Target: an HMA domain-containing protein from Larsenimonas.

Target sequence: MAKVKTGDTGMAMAFTLEGLKTTDDVNQATTALMMLDGVDSVEIGLSFAHVDGQTSLEQVNRALSPLGFKARKG

Starting minibinder: SREEEELRRLRRDSLRDVKRLAKRAGVSAEEAEGYFEALLDALEAAAKRGGISVELLEELFERLRARIKAGDAAFLEEIKRKARRFIEWVRAQ

Modelled complex:
């Protein structure tokens, strides 16, 4: 039986991010994604986001596009 | 500035809408307003630290208000969760 002791949300999604260069960019993306409907938490770096909750690539990109960022699944 | 005046107006109008929604949903208006205001304060604190632009802040205020005006009482519970999570994140920065 596969068991995850911590960090398993069952709804975790992974994205590759493009366009982020600075800590401010990471903070802006974090804020934007945390405010999406259905998103419980996020962990974001310059090139990746791990999102817990229920959202979609479309919703993620709708939030990130005005900031000049883009996401793709994976 | 014009942006600051708009943010104050959005806050005031949104809190009024939260109060109305909470009352219609049969939950504490004082509690719902408190969580919503705490969330907005945390967003402003993030902007003050340079973590988000004033433009993003205004966009988020507008989006939150639109969700409140849509009248979905379940969003009040989502606001409570977001306020707790976002405040924790801001404090950890």
């Amino acid at each position: 039986m596969a068991k995850v002791k911590t960090g398993d949300t069952g709804m975790a999604m992974a994205f590759t991010l493009e366009g982020l260069k600075t800590t401010d960019d990471v903070n802006q993306a974090t804020t934007a994604l945390m405010m999406l409907d259905g998103v419980d938490s996020v962990e974001i770096g310059l090139s990746f986001a791990h999102v817990d909750g229920q959202t979609s690539l479309e919703q993620v990109n709708r939030a990130l596009s005005p900031l000049g960022f883009k996401a793709r699944k994976g | 500035s014009r942006e600051e005046e708009e943010l104050r107006r959005l806050r005031r109008d949104s809190l009024r809408d939260v109060k109305r929604l909470a009352k219609r949903a049969g939950v504490s208006a004082e509690e719902a307003e408190g969580y919503f205001e705490a969330l907005l304060d945390a967003l402003e604190a993030a902007a003050k630290r340079g973590g988000i632009s004033v433009e993003l802040l205004e966009e988020l205020f507008e989006r939150l208000r639109a969700r409140i005006k849509a009248g979905d009482a379940a969003f009040l519970e989502e606001i409570k969760r977001k306020a707790r999570r976002f405040i924790e994140w801001v404090r950890a920065q």

All structures and binding effects here are computed, not measured.

## Mutant 1

Problem: Is L60W/W89H a predicted gain, loss or neutral change for binding?

Solution: A large loss. Binder Trp60 extends beyond target Met35 to Thr31 and Ala32, while binder Leu39 and Lys82 lose their packing against Met35. Binder His89 gains a hydrogen bond to target Thr31 but gives up tryptophan's contact with Asn27. Crowding at 60 or the smaller ring at 89 may be responsible.

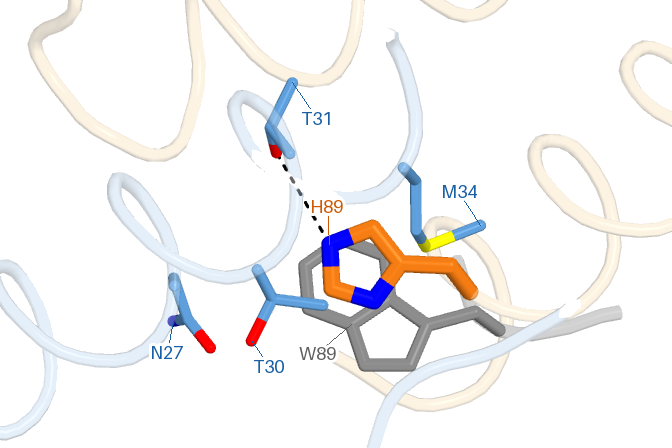
W89H beside target Asn27, Thr30, Thr31 and Met34, with the old side chain gray, the new orange and the target blue. Throughout, dashed lines are the polar contacts of just the one model drawn; the description keeps to bonds found in a majority of the models.

## Mutant 2

Problem: Is E62R/W89Y predicted to hold the target more tightly?

Solution: Seemingly yes, and it becomes the parent sequence. Binder Tyr89 still rests on target Thr30 and Met34 and now hydrogen-bonds to Asn27, so a ring with a polar tip plausibly suits this partly polar patch. Binder position 62 has no steady contact before or after, though its charge reversal could contribute.

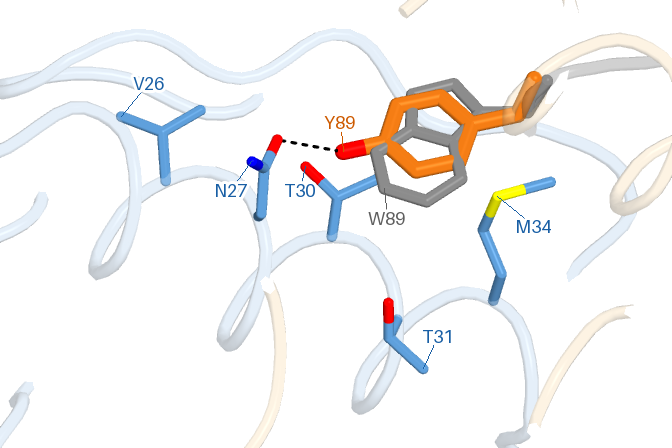
W89Y beside target Asn27, Thr30, Thr31 and Met34.

## Mutant 3

Problem: Is predicted binding enhanced by G50S/L56V?

Solution: Yes, enhanced, and both changes join the parent sequence. Binder Gly50 only grazed target Asp24, whereas Ser50 nestles against Asn27 and Gln28, with a backbone hydrogen bond to the latter. At binder position 56, valine trades leucine's contacts with target Gln28 and Leu67 for Pro66. Binder Arg85 also gains a salt bridge to target Asp40. The two small side chains may let the helices settle closer.

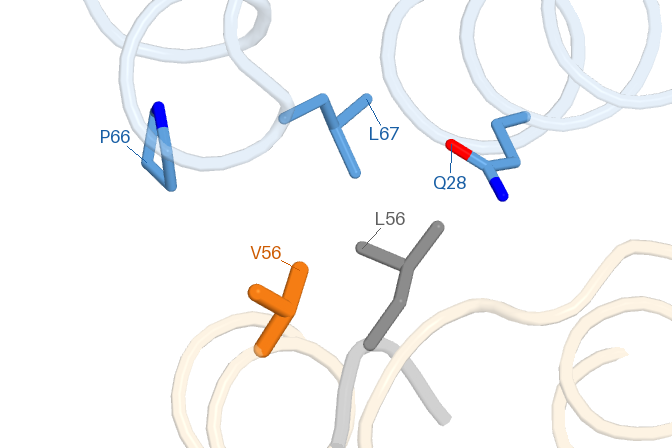
L56V beside target Gln28, Pro66 and Leu67.

## Mutant 4

Problem: Does L39F/I52Y count as a gain, a loss or neutral in the prediction?

Solution: A large loss, with no reliable bound structure. In the parent sequence, Leu39 touches target Met35, and Ile52 lies against target Gln28 and Thr31. Aromatic rings may be too bulky for one or both spots.

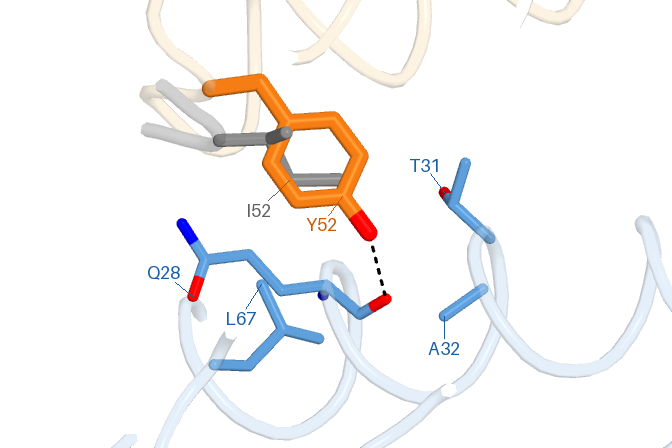
I52Y beside target Gln28, Thr31, Ala32 and Leu67.

## Mutant 5

Problem: Does F75Y/K82M have a tighter modelled grip?

Solution: Seemingly not; it loosens greatly, and the binder's placement becomes uncertain. Binder Phe75 only brushes target Asp37, but binder Lys82 hydrogen-bonds to the backbone of target Met34, Leu36 and Val39. Methionine cannot donate those bonds, which is the likelier explanation.

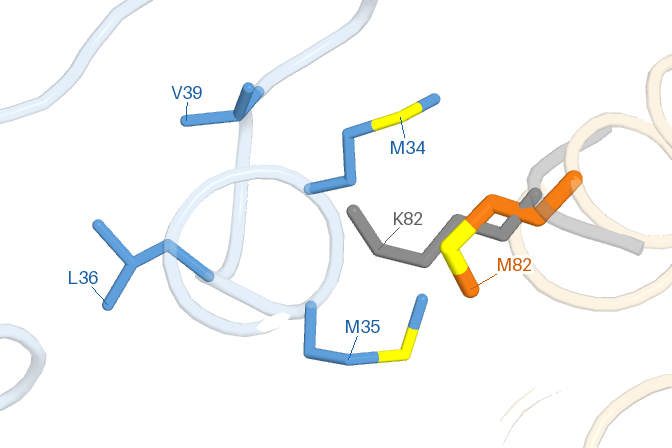
K82M, laid onto the earlier design's pose, beside target Met34, Met35, Leu36 and Val39.

## Mutant 6

Problem: Does R67Y/R85H enhance computed binding?

Solution: No, it is sharply diminished, and no dependable complex emerges. Binder Arg67 and Arg85 form salt bridges with target Asp37 and Asp40, respectively. Tyrosine and mostly neutral histidine probably leave those acids without charged partners.

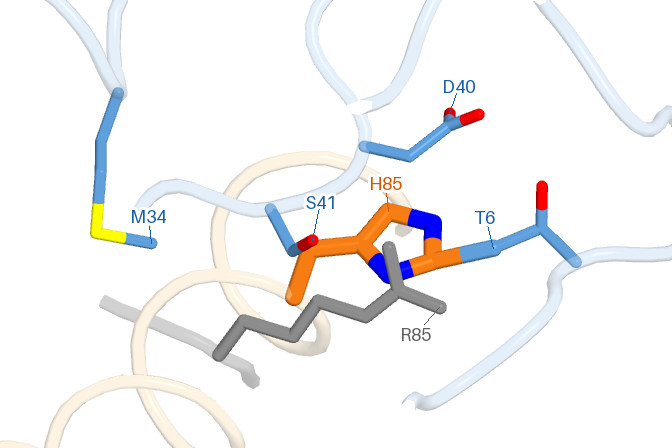
R85H beside target Met34, Asp40 and Ser41.

## Mutant 7

Problem: Gain, loss or neutral: what is predicted for R85K/F86H?

Solution: A large loss, with the binding arrangement unresolved. Binder Lys85 keeps the positive charge that pairs with target Asp40. Histidine, however, is smaller and more polar than binder Phe86, which covers target Thr31, Met34 and Met35. That greasy patch makes F86H the stronger suspect.

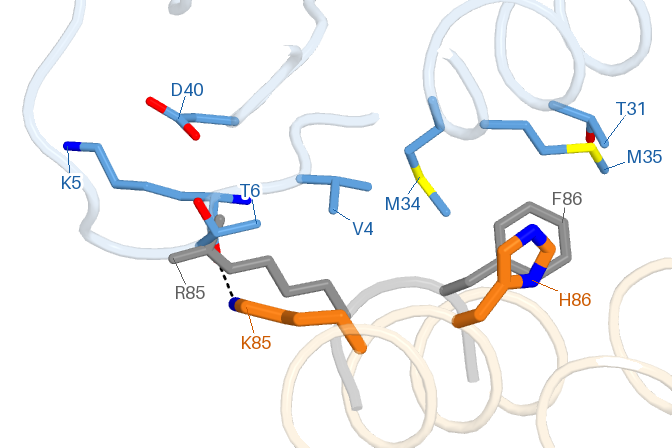
R85K/F86H beside target Thr31, Met34, Met35 and Asp40.

## Mutant 8

Problem: Is L39F/Y89F expected to hold on more tightly?

Solution: Seemingly not; its grip is far looser, and its position is unclear. Binder Phe89 lacks the hydroxyl for bonding to target Asn27, and binder Phe39 may crowd target Met35. L39F also appears in mutant 4, so this result cannot establish that the hydroxyl is essential.

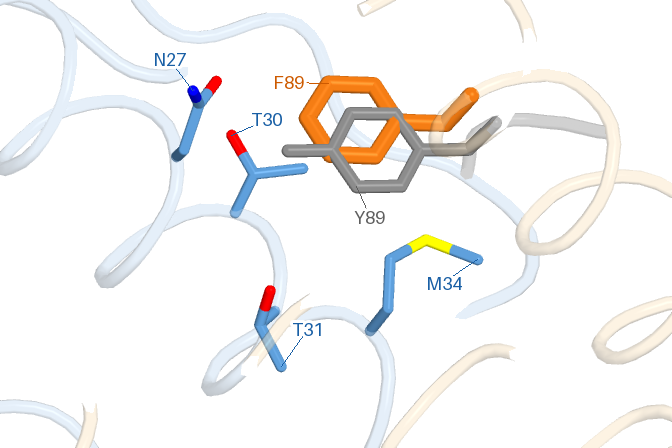
Y89F beside target Asn27, Thr30, Thr31 and Met34.

## Mutant 9

Problem: Is modelled binding enhanced by F86I/Y89L?

Solution: No, it is greatly diminished, leaving no trustworthy structure. The binder's two rings cover target Thr30, Thr31, Met34 and Met35. Their replacements stay hydrophobic, but probably cover less, and leucine cannot hydrogen-bond to target Asn27.

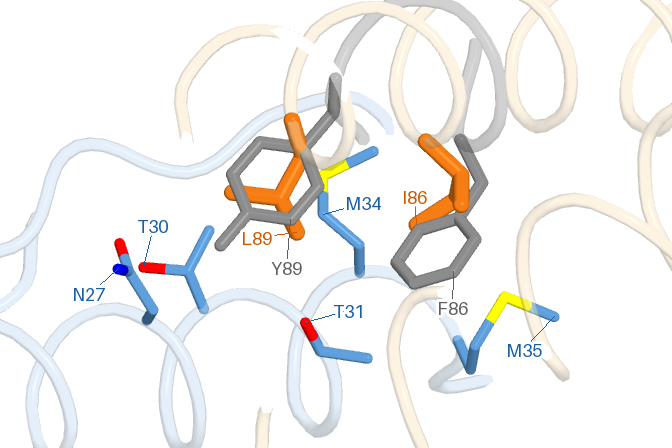
F86I/Y89L beside target Asn27, Thr30, Thr31, Met34 and Met35.

## Mutant 10

Problem: Should L43I/F86V be labelled a predicted gain, a loss or neutral?

Solution: A large loss, without a convincing docked arrangement. Binder Leu43 and Phe86 both press on target Met35. Valine has much less reach than phenylalanine, and both new residues branch near the backbone, which tends to suit helices less well.

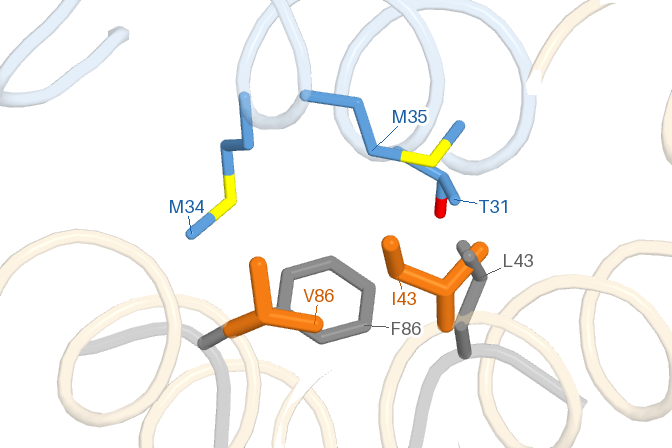
L43I/F86V beside target Thr31, Met34 and Met35.

## Mutant 11

Problem: Does S50G/I87V grip more tightly in the prediction?

Solution: Seemingly not; its grip loosens considerably. Back to glycine, binder position 50 loses its packing against target Asn27 and Gln28, and its backbone hydrogen bond shifts from Gln28 to Asn27. This suggests that serine matters, although I87V, with no steady target contact, could disturb the binder's own packing.

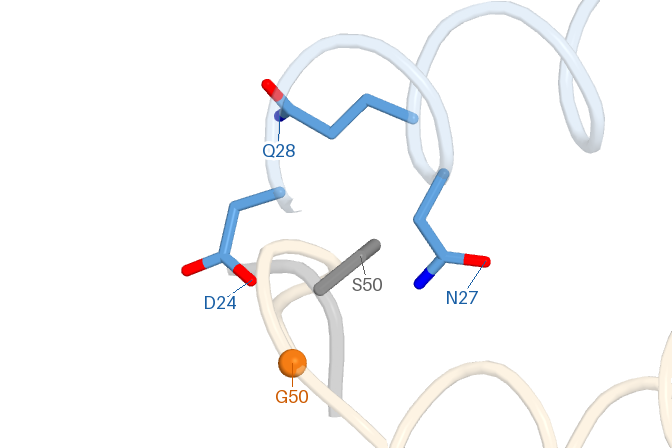
S50G beside target Asp24, Asn27 and Gln28.

## Mutant 12

Problem: Does A46Q/K82R enhance predicted binding?

Solution: No, it is much diminished. Binder Arg82 bonds to the target's Met35 backbone and forms a salt bridge with Asp37, but abandons lysine's bonds to Met34, Leu36 and Val39. Lysine's compact tip may fit that backbone pocket better. Binder Gln46, like the alanine before it, hardly meets the target, though nearby binder Ser50 and Gly51 lose contacts with target Gln28.

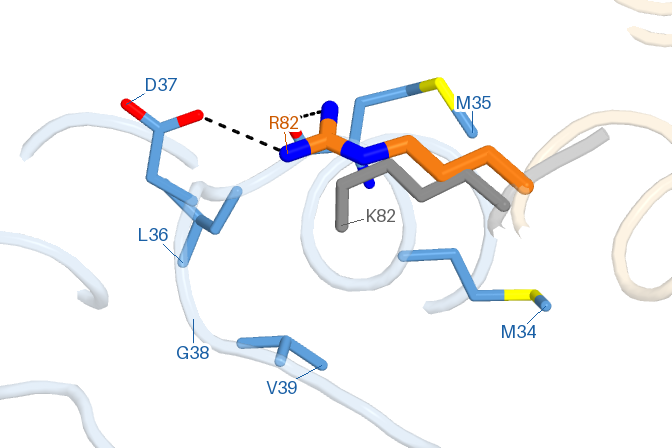
K82R beside target Met34, Met35, Leu36, Asp37 and Val39.

## Mutant 13

Problem: Is the computed effect of F86Y/Y89L a gain, a loss or neutral?

Solution: A large loss, with no clear binding mode. Binder Tyr86 may force a hydroxyl against target Met34 and Met35, while binder Leu89 gives up the ring and the bond to target Asn27. Y89L is shared with mutant 9 and could explain both results.

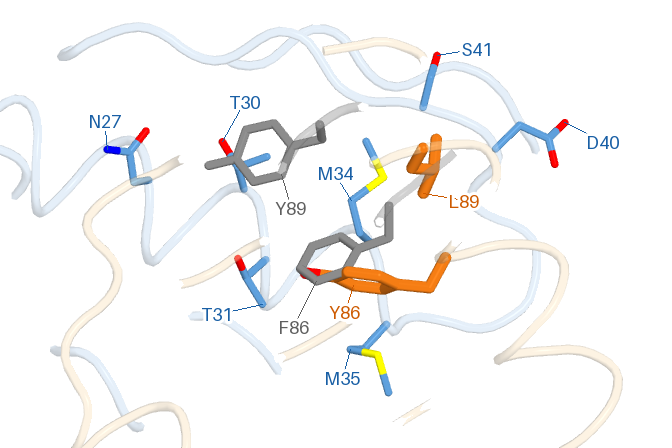
F86Y/Y89L beside target Asn27, Thr30, Thr31, Met34 and Met35.

## Mutant 14

Problem: Is L39M/V56F predicted to hold on more tightly?

Solution: Seemingly not; its grip loosens. Binder Met39 preserves the contact with target Met35, and binder Phe56 reaches Ala32 and Leu67 as well as Pro66. Yet binder Ser50 and Gly51 lose contacts with target Gln28, and binder Arg85 loses its salt bridge. The larger ring may push the binder out of position.

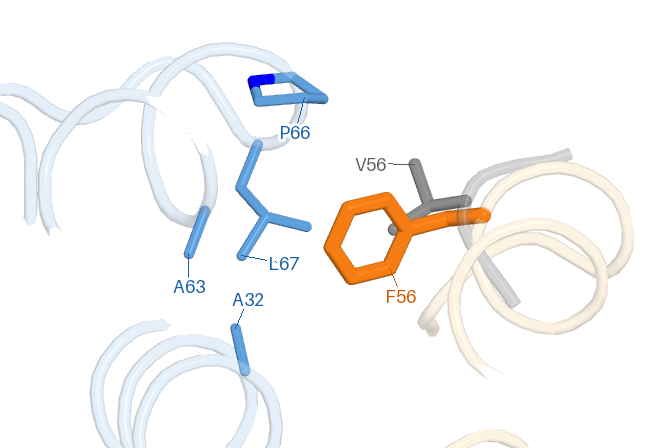
V56F beside target Ala32, Ala63, Pro66 and Leu67.

## Mutant 15

Problem: Is binding expected to be enhanced by A25V/A70E?

Solution: Yes, enhanced, and the parent sequence takes both changes. Neither binder position contacts the target steadily, before or after. Elsewhere, binder Arg63 meets target Arg62 and binder Lys82 packs against target Met35, while binder Arg85 loses target Asp40 and binder Tyr89 leaves target Met34. These shifts do not clearly explain the gain.

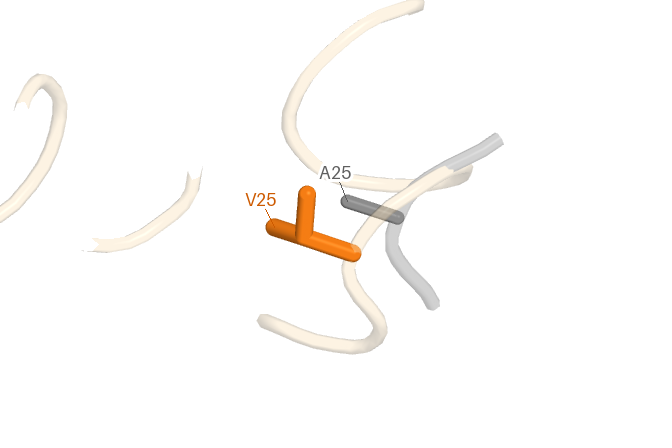
A25V, with no target residue close enough to draw.

## Mutant 16

Problem: Is L43R/G51Y modelled as a gain, a loss or neutral?

Solution: A large loss, and the binder cannot be placed reliably. Binder Arg43 puts a charge where leucine met nonpolar target Met35. Binder Gly51 sits in a loop and bonds to target Gln28 through its backbone, in a geometry that tyrosine may strain.

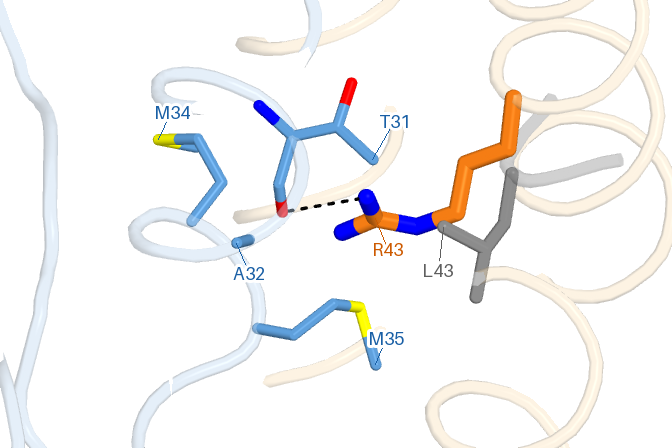
L43R beside target Thr31, Ala32, Met34 and Met35.

## Mutant 17

Problem: Does I52Q/R85Y tighten the predicted grip?

Solution: Seemingly not; it loosens markedly. Binder Gln52 keeps isoleucine's contact with target Gln28 but loses Thr31, and binder Ser50 no longer packs against target Asn27 or Gln28. Binder Tyr85 lies on target Met34, which arginine only skimmed. That added contact apparently cannot offset the looser packing around the loop.

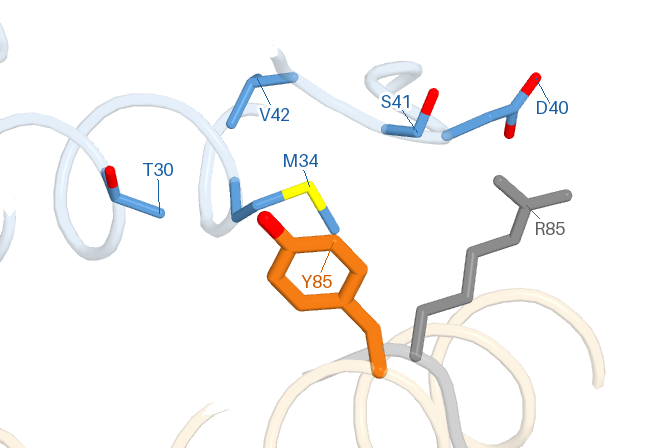
R85Y beside target Thr30, Met34, Asp40 and Ser41.

## What the target favors

The best design is mutant 15, carrying A25V/G50S/L56V/E62R/A70E/W89Y. It is predicted to bind far better than the start, with a confidently modelled interface.

Final sequence: SREEEELRRLRRDSLRDVKRLAKRVGVSAEEAEGYFEALLDALEAAAKRSGISVEVLEELFRRLRARIKEGDAAFLEEIKRKARRFIEYVRAQ

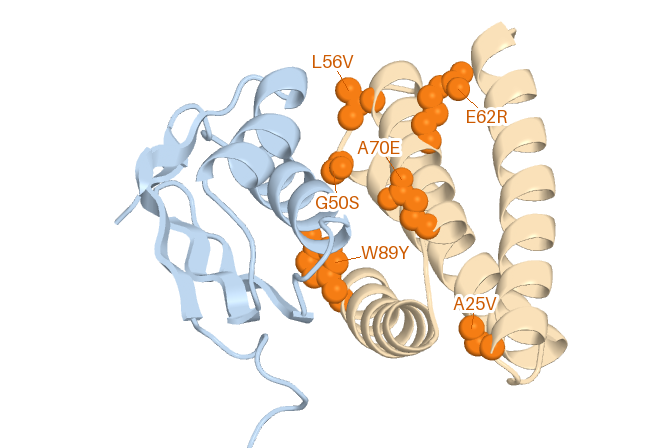
The final complex, with the target pale blue, the binder pale orange and the side chains that differ from the start as orange spheres.

Because changes come in pairs, individual preferences remain inferences. The predictions favor covering target Thr31, Met34 and Met35 with hydrophobic side chains: binder Phe86 across all three, and Leu39 and Leu43 against Met35. Around target Asn27 and Gln28, they favor the binder's small Ser50, flexible Gly51 and nonpolar Ile52, plus Tyr89, whose ring rests on target Thr30 and whose hydroxyl can reach Asn27. Compact binder Val56 suits target Pro66.

At the target's loop, the predictions favor binder Lys82 bonding to the backbone of Met34, Leu36 and Val39, and binder Arg67 pairing with Asp37. The salt bridge to target Asp40 appears dispensable.

They argue against added rings at binder positions 39, 51, 52, 56 and 60, a charge at 43, replacing Lys82 even with arginine, and smaller or more polar substitutes for Phe86. Extra contacts seem to be a poor trade when they displace these existing ones.